The site on this bacterial ferrous iron transporter FeoA-like domain-containing protein posed a mixed chemical problem. Exposed hydrophobic side chains lay among flexible, positively charged ones, so a binder had to cover greasy surface while accommodating charges that prefer water. The starting binder was a nanobody. All structures and binding effects described here were predicted by computation, and none was measured.

Target sequence: MPLTFAKPGHTGVIQRILGKDEARRHLESLGFVVGAAVSVVAERGGNLILQIRDSRVALDRATASRILIS

Starting nanobody: QLQLVESGGGLVQAGGSMRLSCAASGSLEGYIVGWHRQAPGKQRELVAAIFERYTKYDDSVKGRFTISRDNTKNTVYLQMNSLKVEDTAVYYCARLDLDDDGVYYYWGQGTQVTVSS

Folding the sequences together gives this model.
């Protein structure tokens, strides 16, 4: 399921990150890796506020669309 | 270059039903595909999206609208039931593509839906 299909309060496990190259590597450097748990905290102004490990990270919806969760 | 062509719009009375179609010149399988709408003076907003077996709906249309896909025809549908005047908008089909530099939408030209009381 795309991460952008999840509602605030949902927690999923990253199964895949779409795309190649630098955009994917940047997400991985922020902790978005296969097997990691991610929670949708809020949706605000075209951005998703996400909990990944011990951090809160804001991603725009376009970038968050690269993340597939279970 | 992918082309998307919407059809099925028109005038309908409140409480009525309408089905929109989006024919694609290429595959929609493996992509997030959605219907967006834009009412006069408002920003374009997501109405419904589909990826594989997963669907998402805006809260204002949930229970009334159904997105579906026919991969053999490269076509996405929006079944709209219990239409309200506030559903009046231009409806756009979109396919979300990811590339190295970011995210790109392929958009159709739009189809007008007008709901009269």
């Amino acid at each position: 399921m795309p991460l952008t299909f999840a509602k605030p309060g949902h927690t999923g496990v990253i199964q895949r990150i779409l795309g190649k190259d630098e955009a994917r590597r940047h997400l991985e450097s922020l902790g978005f890796v296969v097997g990691a748990a991610v929670s949708v905290v809020a949706e605000r102004g075209g951005n998703l506020i996400l909990q990944i490990r011990d951090s809160r990270v804001a991603l725009d919806r376009a970038t968050a669309s690269r993340i597939l969760i279970s | 270059q992918l082309q998307l062509v919407e059809s099925g719009g028109g005038l309908v009375q409140a409480g009525g039903s309408m089905r929109l179609s989006c024919a694609a010149s290429g595959s929609l399988e493996g992509y997030i595909v959605g219907w967006h709408r834009q009412a006069p003076g408002k920003q374009r907003e997501l109405v419904a999206a589909i990826f594989e077996r997963y669907t998402k709906y805006d809260d204002s249309v949930k229970g009334r609208f159904t997105i579906s896909r026919d991969n053999t025809k490269n076509t996405v549908y929006l079944q709209m039931n219990s239409l309200k005047v506030e559903d009046t908008a231009v409806y756009y089909c979109a396919r979300l593509d990811l590339d190295d530099d970011g995210v790109y939408y392929y958009w159709g030209q739009g189809t007008q839906v007008t709901v009269s009381s």

Numbering runs sequentially along each chain rather than by an antibody scheme. Residues belong to the binder unless identified as the target's.

## Candidate 1

I50F with L98I left predicted binding about the same, so the starting design stayed. Position 50 only grazed target Phe5 with either side chain. In CDR3, Ile98 kept the packing against target Leu18 and Arg66 and added target Ser65. Val103 also reached target Arg66, but Asp99 and Gly102 lost their backbone hydrogen bonds to it, perhaps cancelling the gain.

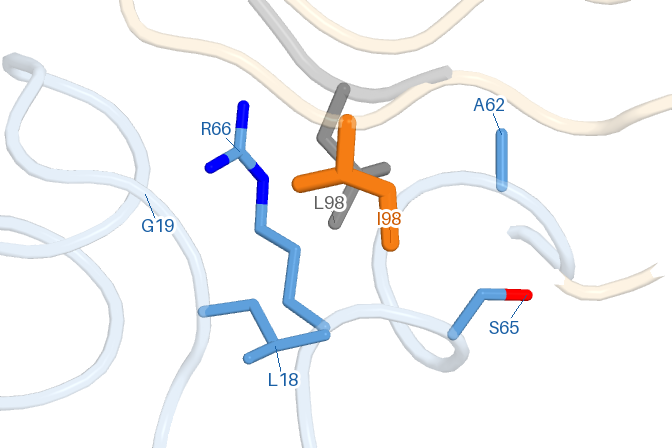
L98I near target Leu18, Ser65 and Arg66, with the old side chain gray, the new one orange and target residues blue. Here and below, any dashes link polar atoms that lie close in one sampled model; the text counts only contacts that most of the models share.

## Candidate 2

With I32W and V103W, predicted binding was far weaker. Ile32 in CDR1 had rested on target Pro2 and Phe5, and Val103 on target Ala62. The variant could not be placed reliably, so crowding by the bulky tryptophans was only a plausible explanation.

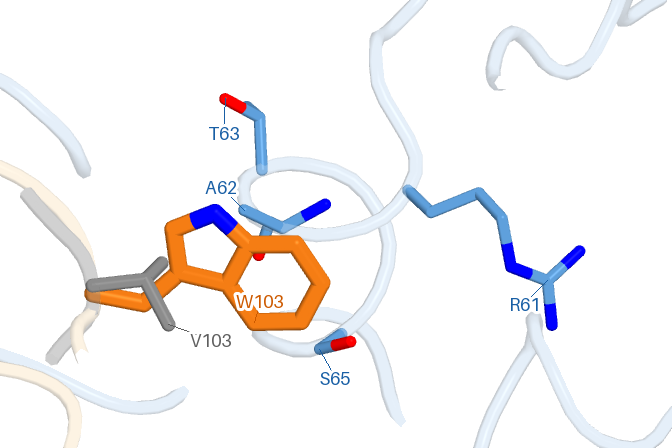
V103W laid onto the earlier pose, near target Ala62 and Ser65.

## Candidate 3

The candidate carrying A49I and K56E was predicted to bind much worse. Both original CDR2 residues had touched target Phe5, and Lys56 had hydrogen-bonded to the backbone of target Thr4. Glutamate might suit nearby target Arg61 but cannot donate that bond, and isoleucine needs more room than alanine. No dependable pose emerged to separate these possibilities.

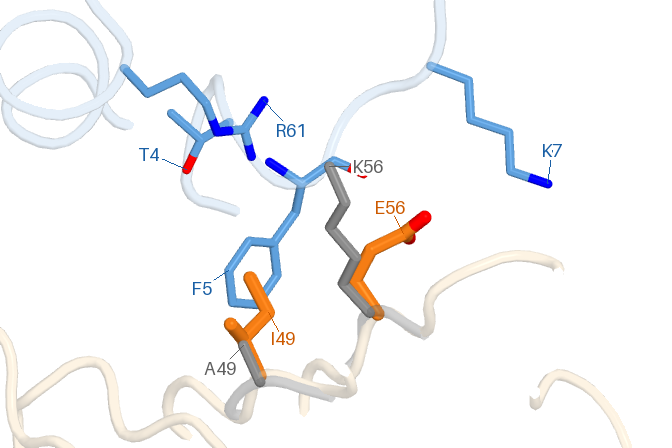
K56E and A49I laid onto the earlier pose, near target Thr4, Phe5 and Arg61.

## Candidate 4

F51Y and T55Y left predicted affinity essentially unchanged and were not kept. Tyr51 covered target Pro2, Phe5 and Leu68 as phenylalanine had, suggesting room for a hydroxyl on this CDR2 ring. Position 55 remained peripheral, and Asp99 lost its backbone bond to target Arg66.

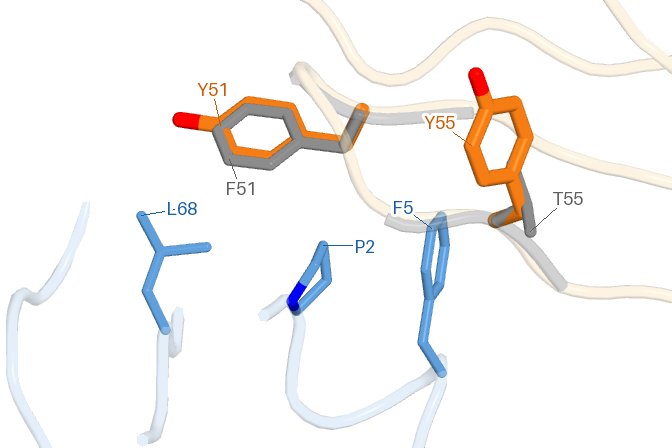
F51Y and T55Y beside target Pro2, Phe5 and Leu68.

## Candidate 5

Predicted affinity was far lower with F51I, L98V and D99E, and no trustworthy pose was found. The changes removed the ring lying on target Pro2, Phe5 and Leu68, shortened the side chain against target Leu18, and lengthened a residue that bonded through its backbone. Lost packing was a likely cause.

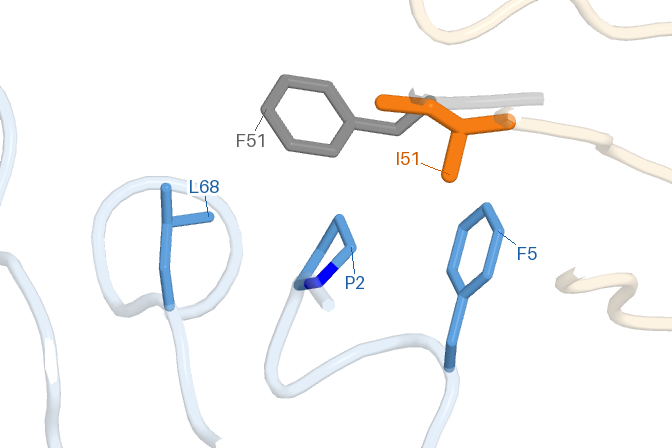
F51I beside target Pro2, Phe5 and Leu68.

## Candidate 6

F51T with Y54M was expected to give a much weaker binder. Tyr54 had lain against target Met1 and Phe5, sharing that hydrophobic patch with Phe51. The variant's placement was uncertain, but losing both broad aromatic faces probably left the patch poorly covered.

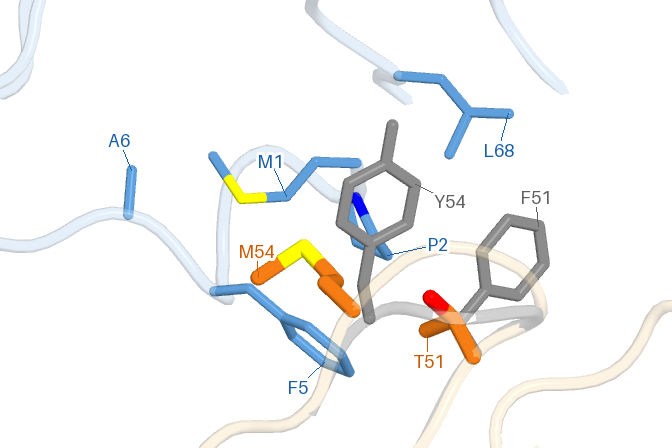
Y54M and F51T laid onto the earlier pose, near target Met1, Pro2 and Phe5.

## Candidate 7

After I32G and D100H, predicted binding was weaker, with no reliable pose. Glycine removed the side chain that had met target Pro2 and Phe5. Asp100 had only brushed target Lys20, Asp21 and Ala23, making I32G the likelier, though unproven, cause.

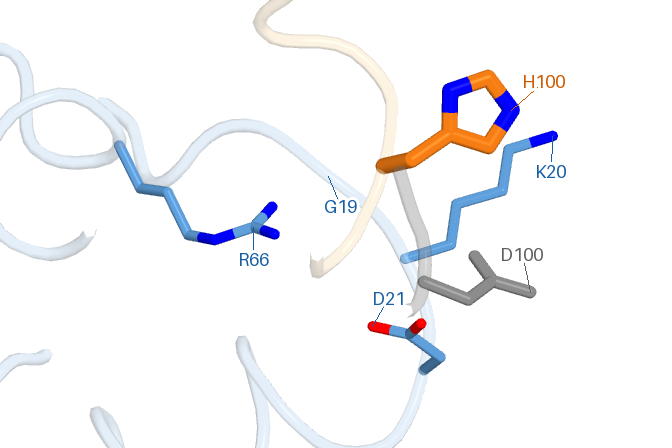
D100H laid onto the earlier pose, near target Lys20, Asp21 and Arg66.

## Candidate 8

With L98P, D100E and G102P, the nanobody was predicted to bind far more tightly and became the best design so far. The backbone hydrogen bonds to target Arg66 moved from Asp99 and Gly102 to Pro98 and Glu100. Asp101 gained a salt bridge to that arginine and Val103 packed against it, while Pro98 retained contact with target Leu18.

Proline restricts backbone motion, so the prolines may have held CDR3 in a shape that presented oxygen atoms to the arginine's positive charge. No single change could be credited.

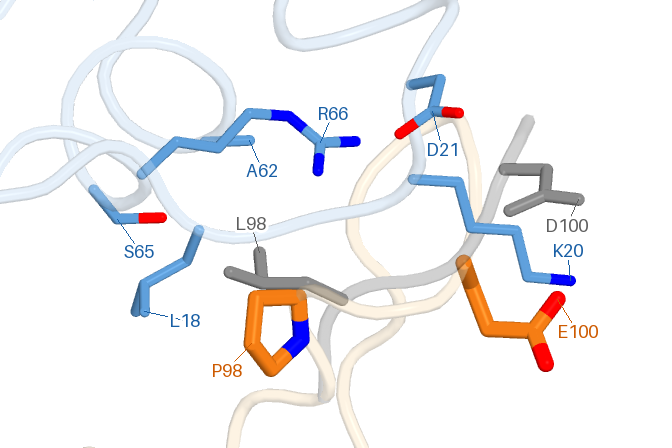
L98P and D100E near target Leu18, Lys20 and Arg66.

## Candidate 9

V33A, P98L and Y105T, made on this new design, lowered predicted affinity. Leu98 kept proline's contacts and added target Ser65, position 33 had no consistent contact, and Thr105 lost a faint touch on target Ala62. These contacts did little to explain the decline.

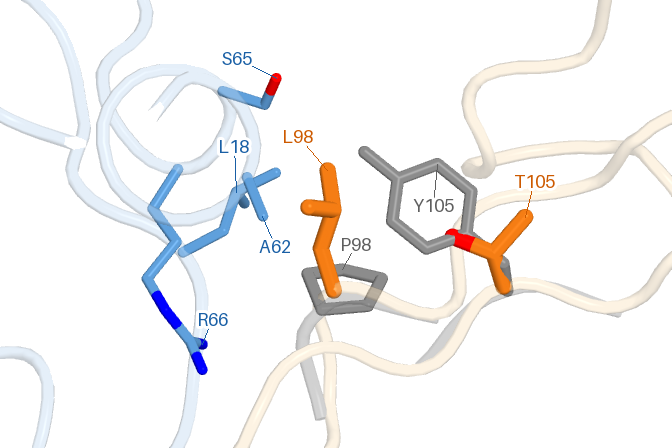
P98L and Y105T near target Leu18, Ala62, Ser65 and Arg66.

## Candidate 10

The E52L and P98L candidate was predicted to bind more weakly. Position 52 made no lasting contact in either form. Leu98 kept the backbone bond to target Arg66 but leaned on target Ser65 instead of target Leu18. Two setbacks sharing P98L suggested that leucine suited this loop less well, although neither isolated it.

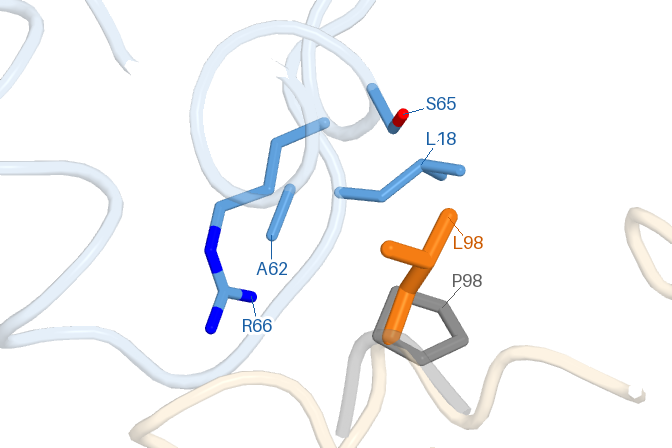
P98L near target Leu18, Ser65 and Arg66.

## Candidate 11

F51V, Y54L and T55Y made predicted binding much weaker, and the complex could not be modelled with confidence. Smaller aliphatic side chains apparently could not replace the two rings around target Phe5, and a new ring at peripheral position 55 did not compensate.

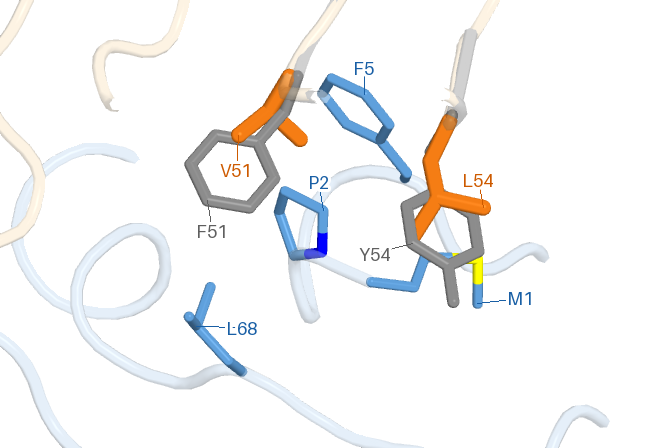
F51V and Y54L laid onto the earlier pose, near target Met1, Phe5 and Leu68.

## Candidate 12

Combining F51Y, K56Y and E100S gave lower predicted affinity. Tyr51 and Ser100 preserved their predecessors' contacts. Tyr56 lay against target Phe5 and Lys7 but lost lysine's bond to the backbone of target Thr4. That loss may have outweighed several gains, including a backbone bond from Tyr57 to target Lys7.

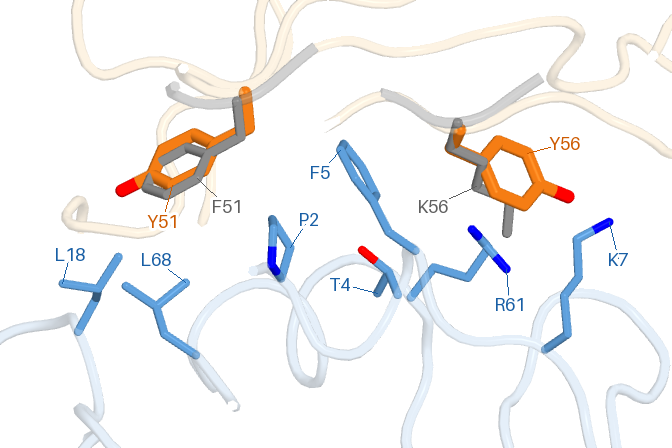
K56Y and F51Y near target Thr4, Phe5, Lys7 and Leu68.

## Candidate 13

With P98E and Y105T, predicted binding was about the same, and neither change was adopted. Glu98 kept both the packing on target Leu18 and the backbone bond to target Arg66, so proline was not essential for either. Losing the light touch of Tyr105 on target Ala62 seemed to cost little.

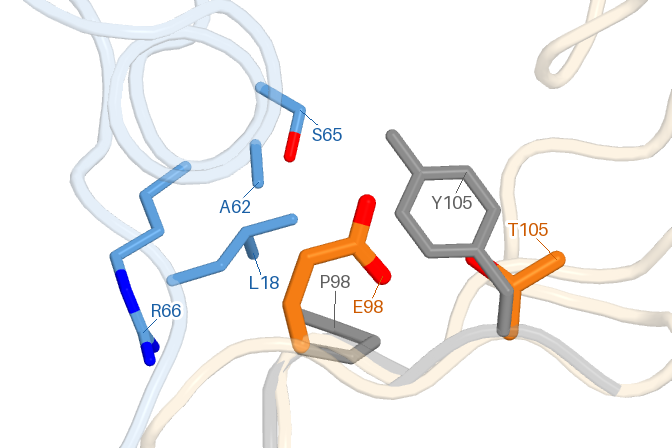
P98E and Y105T near target Leu18, Ala62 and Arg66.

## Candidate 14

The candidate with E100S, P102G and Y105D was expected to be a far weaker binder. It had no convincing pose. Serine had earlier preserved the backbone bond from position 100 to target Arg66, whereas glycine may have loosened the loop, and aspartate put a charge where tyrosine had skimmed target Ala62.

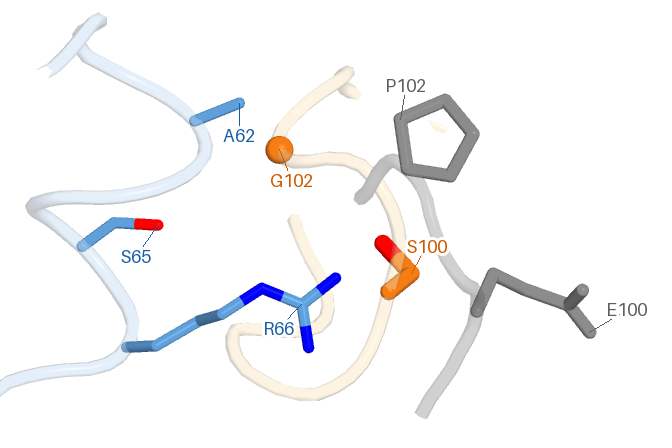
E100S and P102G near target Ala62, Ser65 and Arg66.

## Candidate 15

Predicted binding was weaker with F51M and Y54H. Both new residues touched the same target residues as before, and Asp99 gained a bond to the backbone of target Gly19. Flexible methionine and more polar histidine may simply have matched the hydrophobic patch less well.

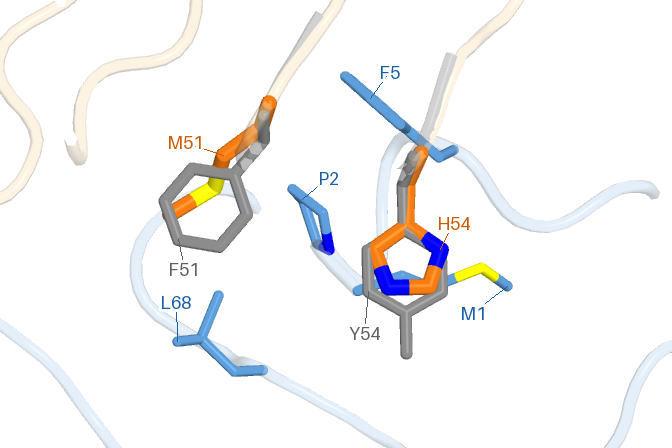
F51M and Y54H beside target Met1, Pro2, Phe5 and Leu68.

## Candidate 16

Y54F with L96Q gave higher predicted affinity, and this became the best design so far. Phe54 kept the packing on target Met1 and Phe5 without a hydroxyl, which can be costly to remove from water. In CDR3, Gln96 hydrogen-bonded to target Ser65, which leucine had hardly reached. Either change, or both, could have supplied the gain.

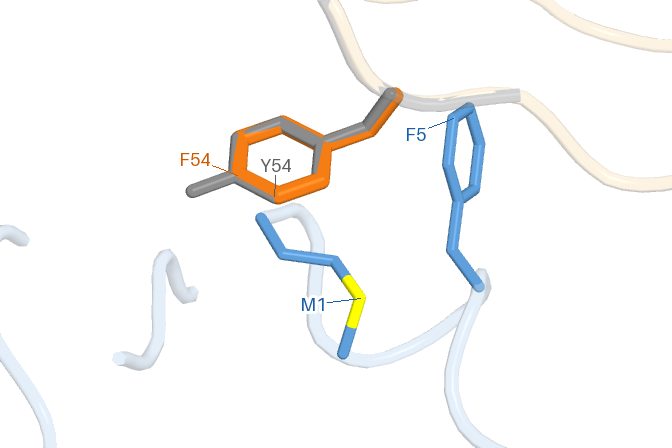
Y54F beside target Met1 and Phe5.

## Candidate 17

Adding F54N, K56Y and D101Q made predicted binding far weaker. Asn54 offered target Met1 and Phe5 a small polar group in place of a ring. Tyr56 lost the bond to target Thr4 and a salt bridge that Lys56 now made with target Glu43. Gln101 gave up the salt bridge to target Arg66, and Pro98 lost its bond there too. Both halves of the interface probably suffered, despite a new Tyr57 backbone bond to target Lys7.

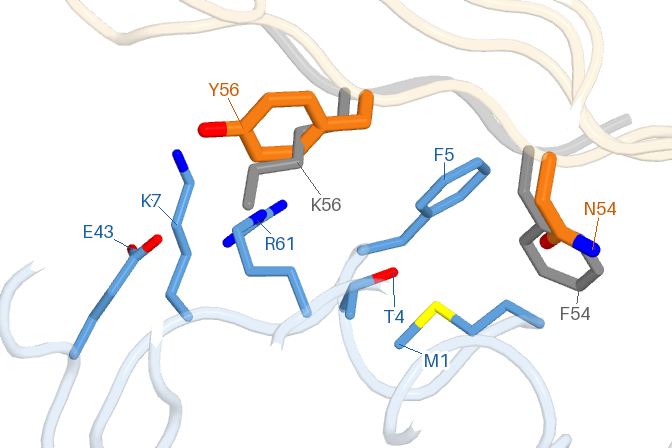
K56Y and F54N near target Met1, Thr4, Phe5 and Glu43.

## Candidate 18

With A49K and T55M, the nanobody was predicted to bind much worse. Lys49 still touched target Phe5 and added a bond to the backbone of target Thr4, while position 55 stayed marginal. The contacts did not explain the drop, though confining a long, charged side chain in alanine's space could have been costly.

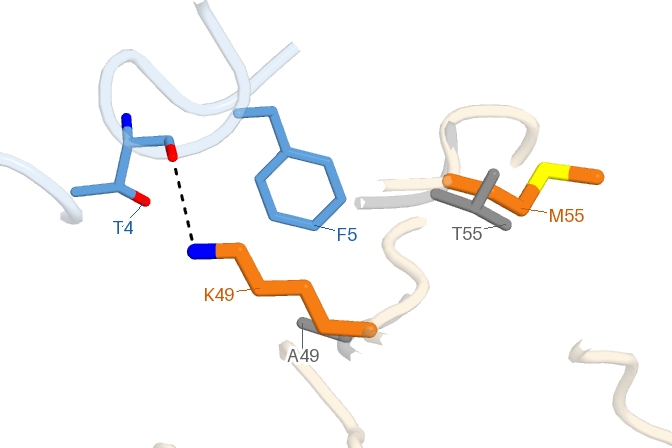
A49K and T55M beside target Thr4 and Phe5.

## Candidate 19

Predicted affinity was much lower after I32R, F54Y and V103P. Arg32 lost isoleucine's contact with target Pro2 and brought a charge near target Phe5. Tyr54 and Pro103 kept the existing contacts, but Tyr105 no longer packed against target Ala62. Charge on the hydrophobic patch and a reshaped CDR3 were both plausible causes.

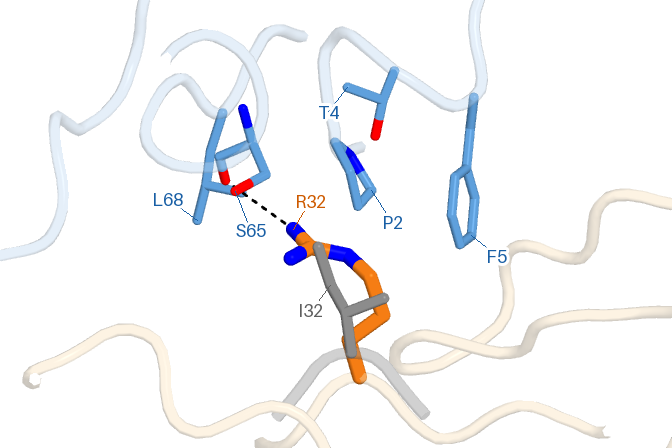
I32R near target Pro2, Thr4 and Phe5.

## What this target wants from a binder

Candidate 16 was the best design overall, carrying Y54F, L96Q, L98P, D100E and G102P. It was predicted to bind far more tightly than the start, with moderate confidence in the modelled interface.

Final sequence: QLQLVESGGGLVQAGGSMRLSCAASGSLEGYIVGWHRQAPGKQRELVAAIFERFTKYDDSVKGRFTISRDNTKNTVYLQMNSLKVEDTAVYYCARQDPDEDPVYYYWGQGTQVTVSS

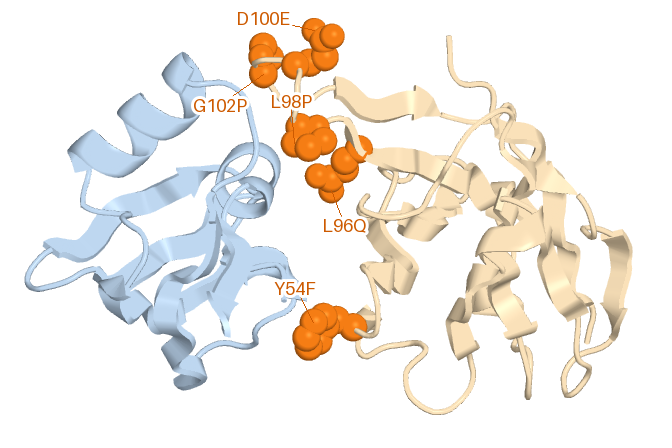
The final complex, with the target pale blue, the binder pale orange and side chains that differ from the start as orange spheres.

The predictions favored a hydrophobic collar around target Phe5, extending to target Met1, Pro2 and Leu68. It comprised aliphatic Ile32, small Ala49 and aromatic rings at 51 and 54. Beside it, Lys56 supplied a hydrogen bond to the backbone of target Thr4 and a positive charge for target Glu43.

They also favored a CDR3 shaped around target Arg66, with backbone bonds from positions 98 and 100, acidic Asp101, and Pro102 as a possible brace. Proline or glutamate at 98 covered target Leu18, polar Gln96 met target Ser65, and Val103 and Tyr105 lay against target Ala62.

Because changes always came in groups, the warnings remain inferences. The predictions argued against replacing the rings at 51 and 54 with aliphatic or small polar residues, putting bulk or charge at 32 or 49, giving up Lys56 or Asp101, and returning leucine to 98 or glycine to 102 in the reshaped loop.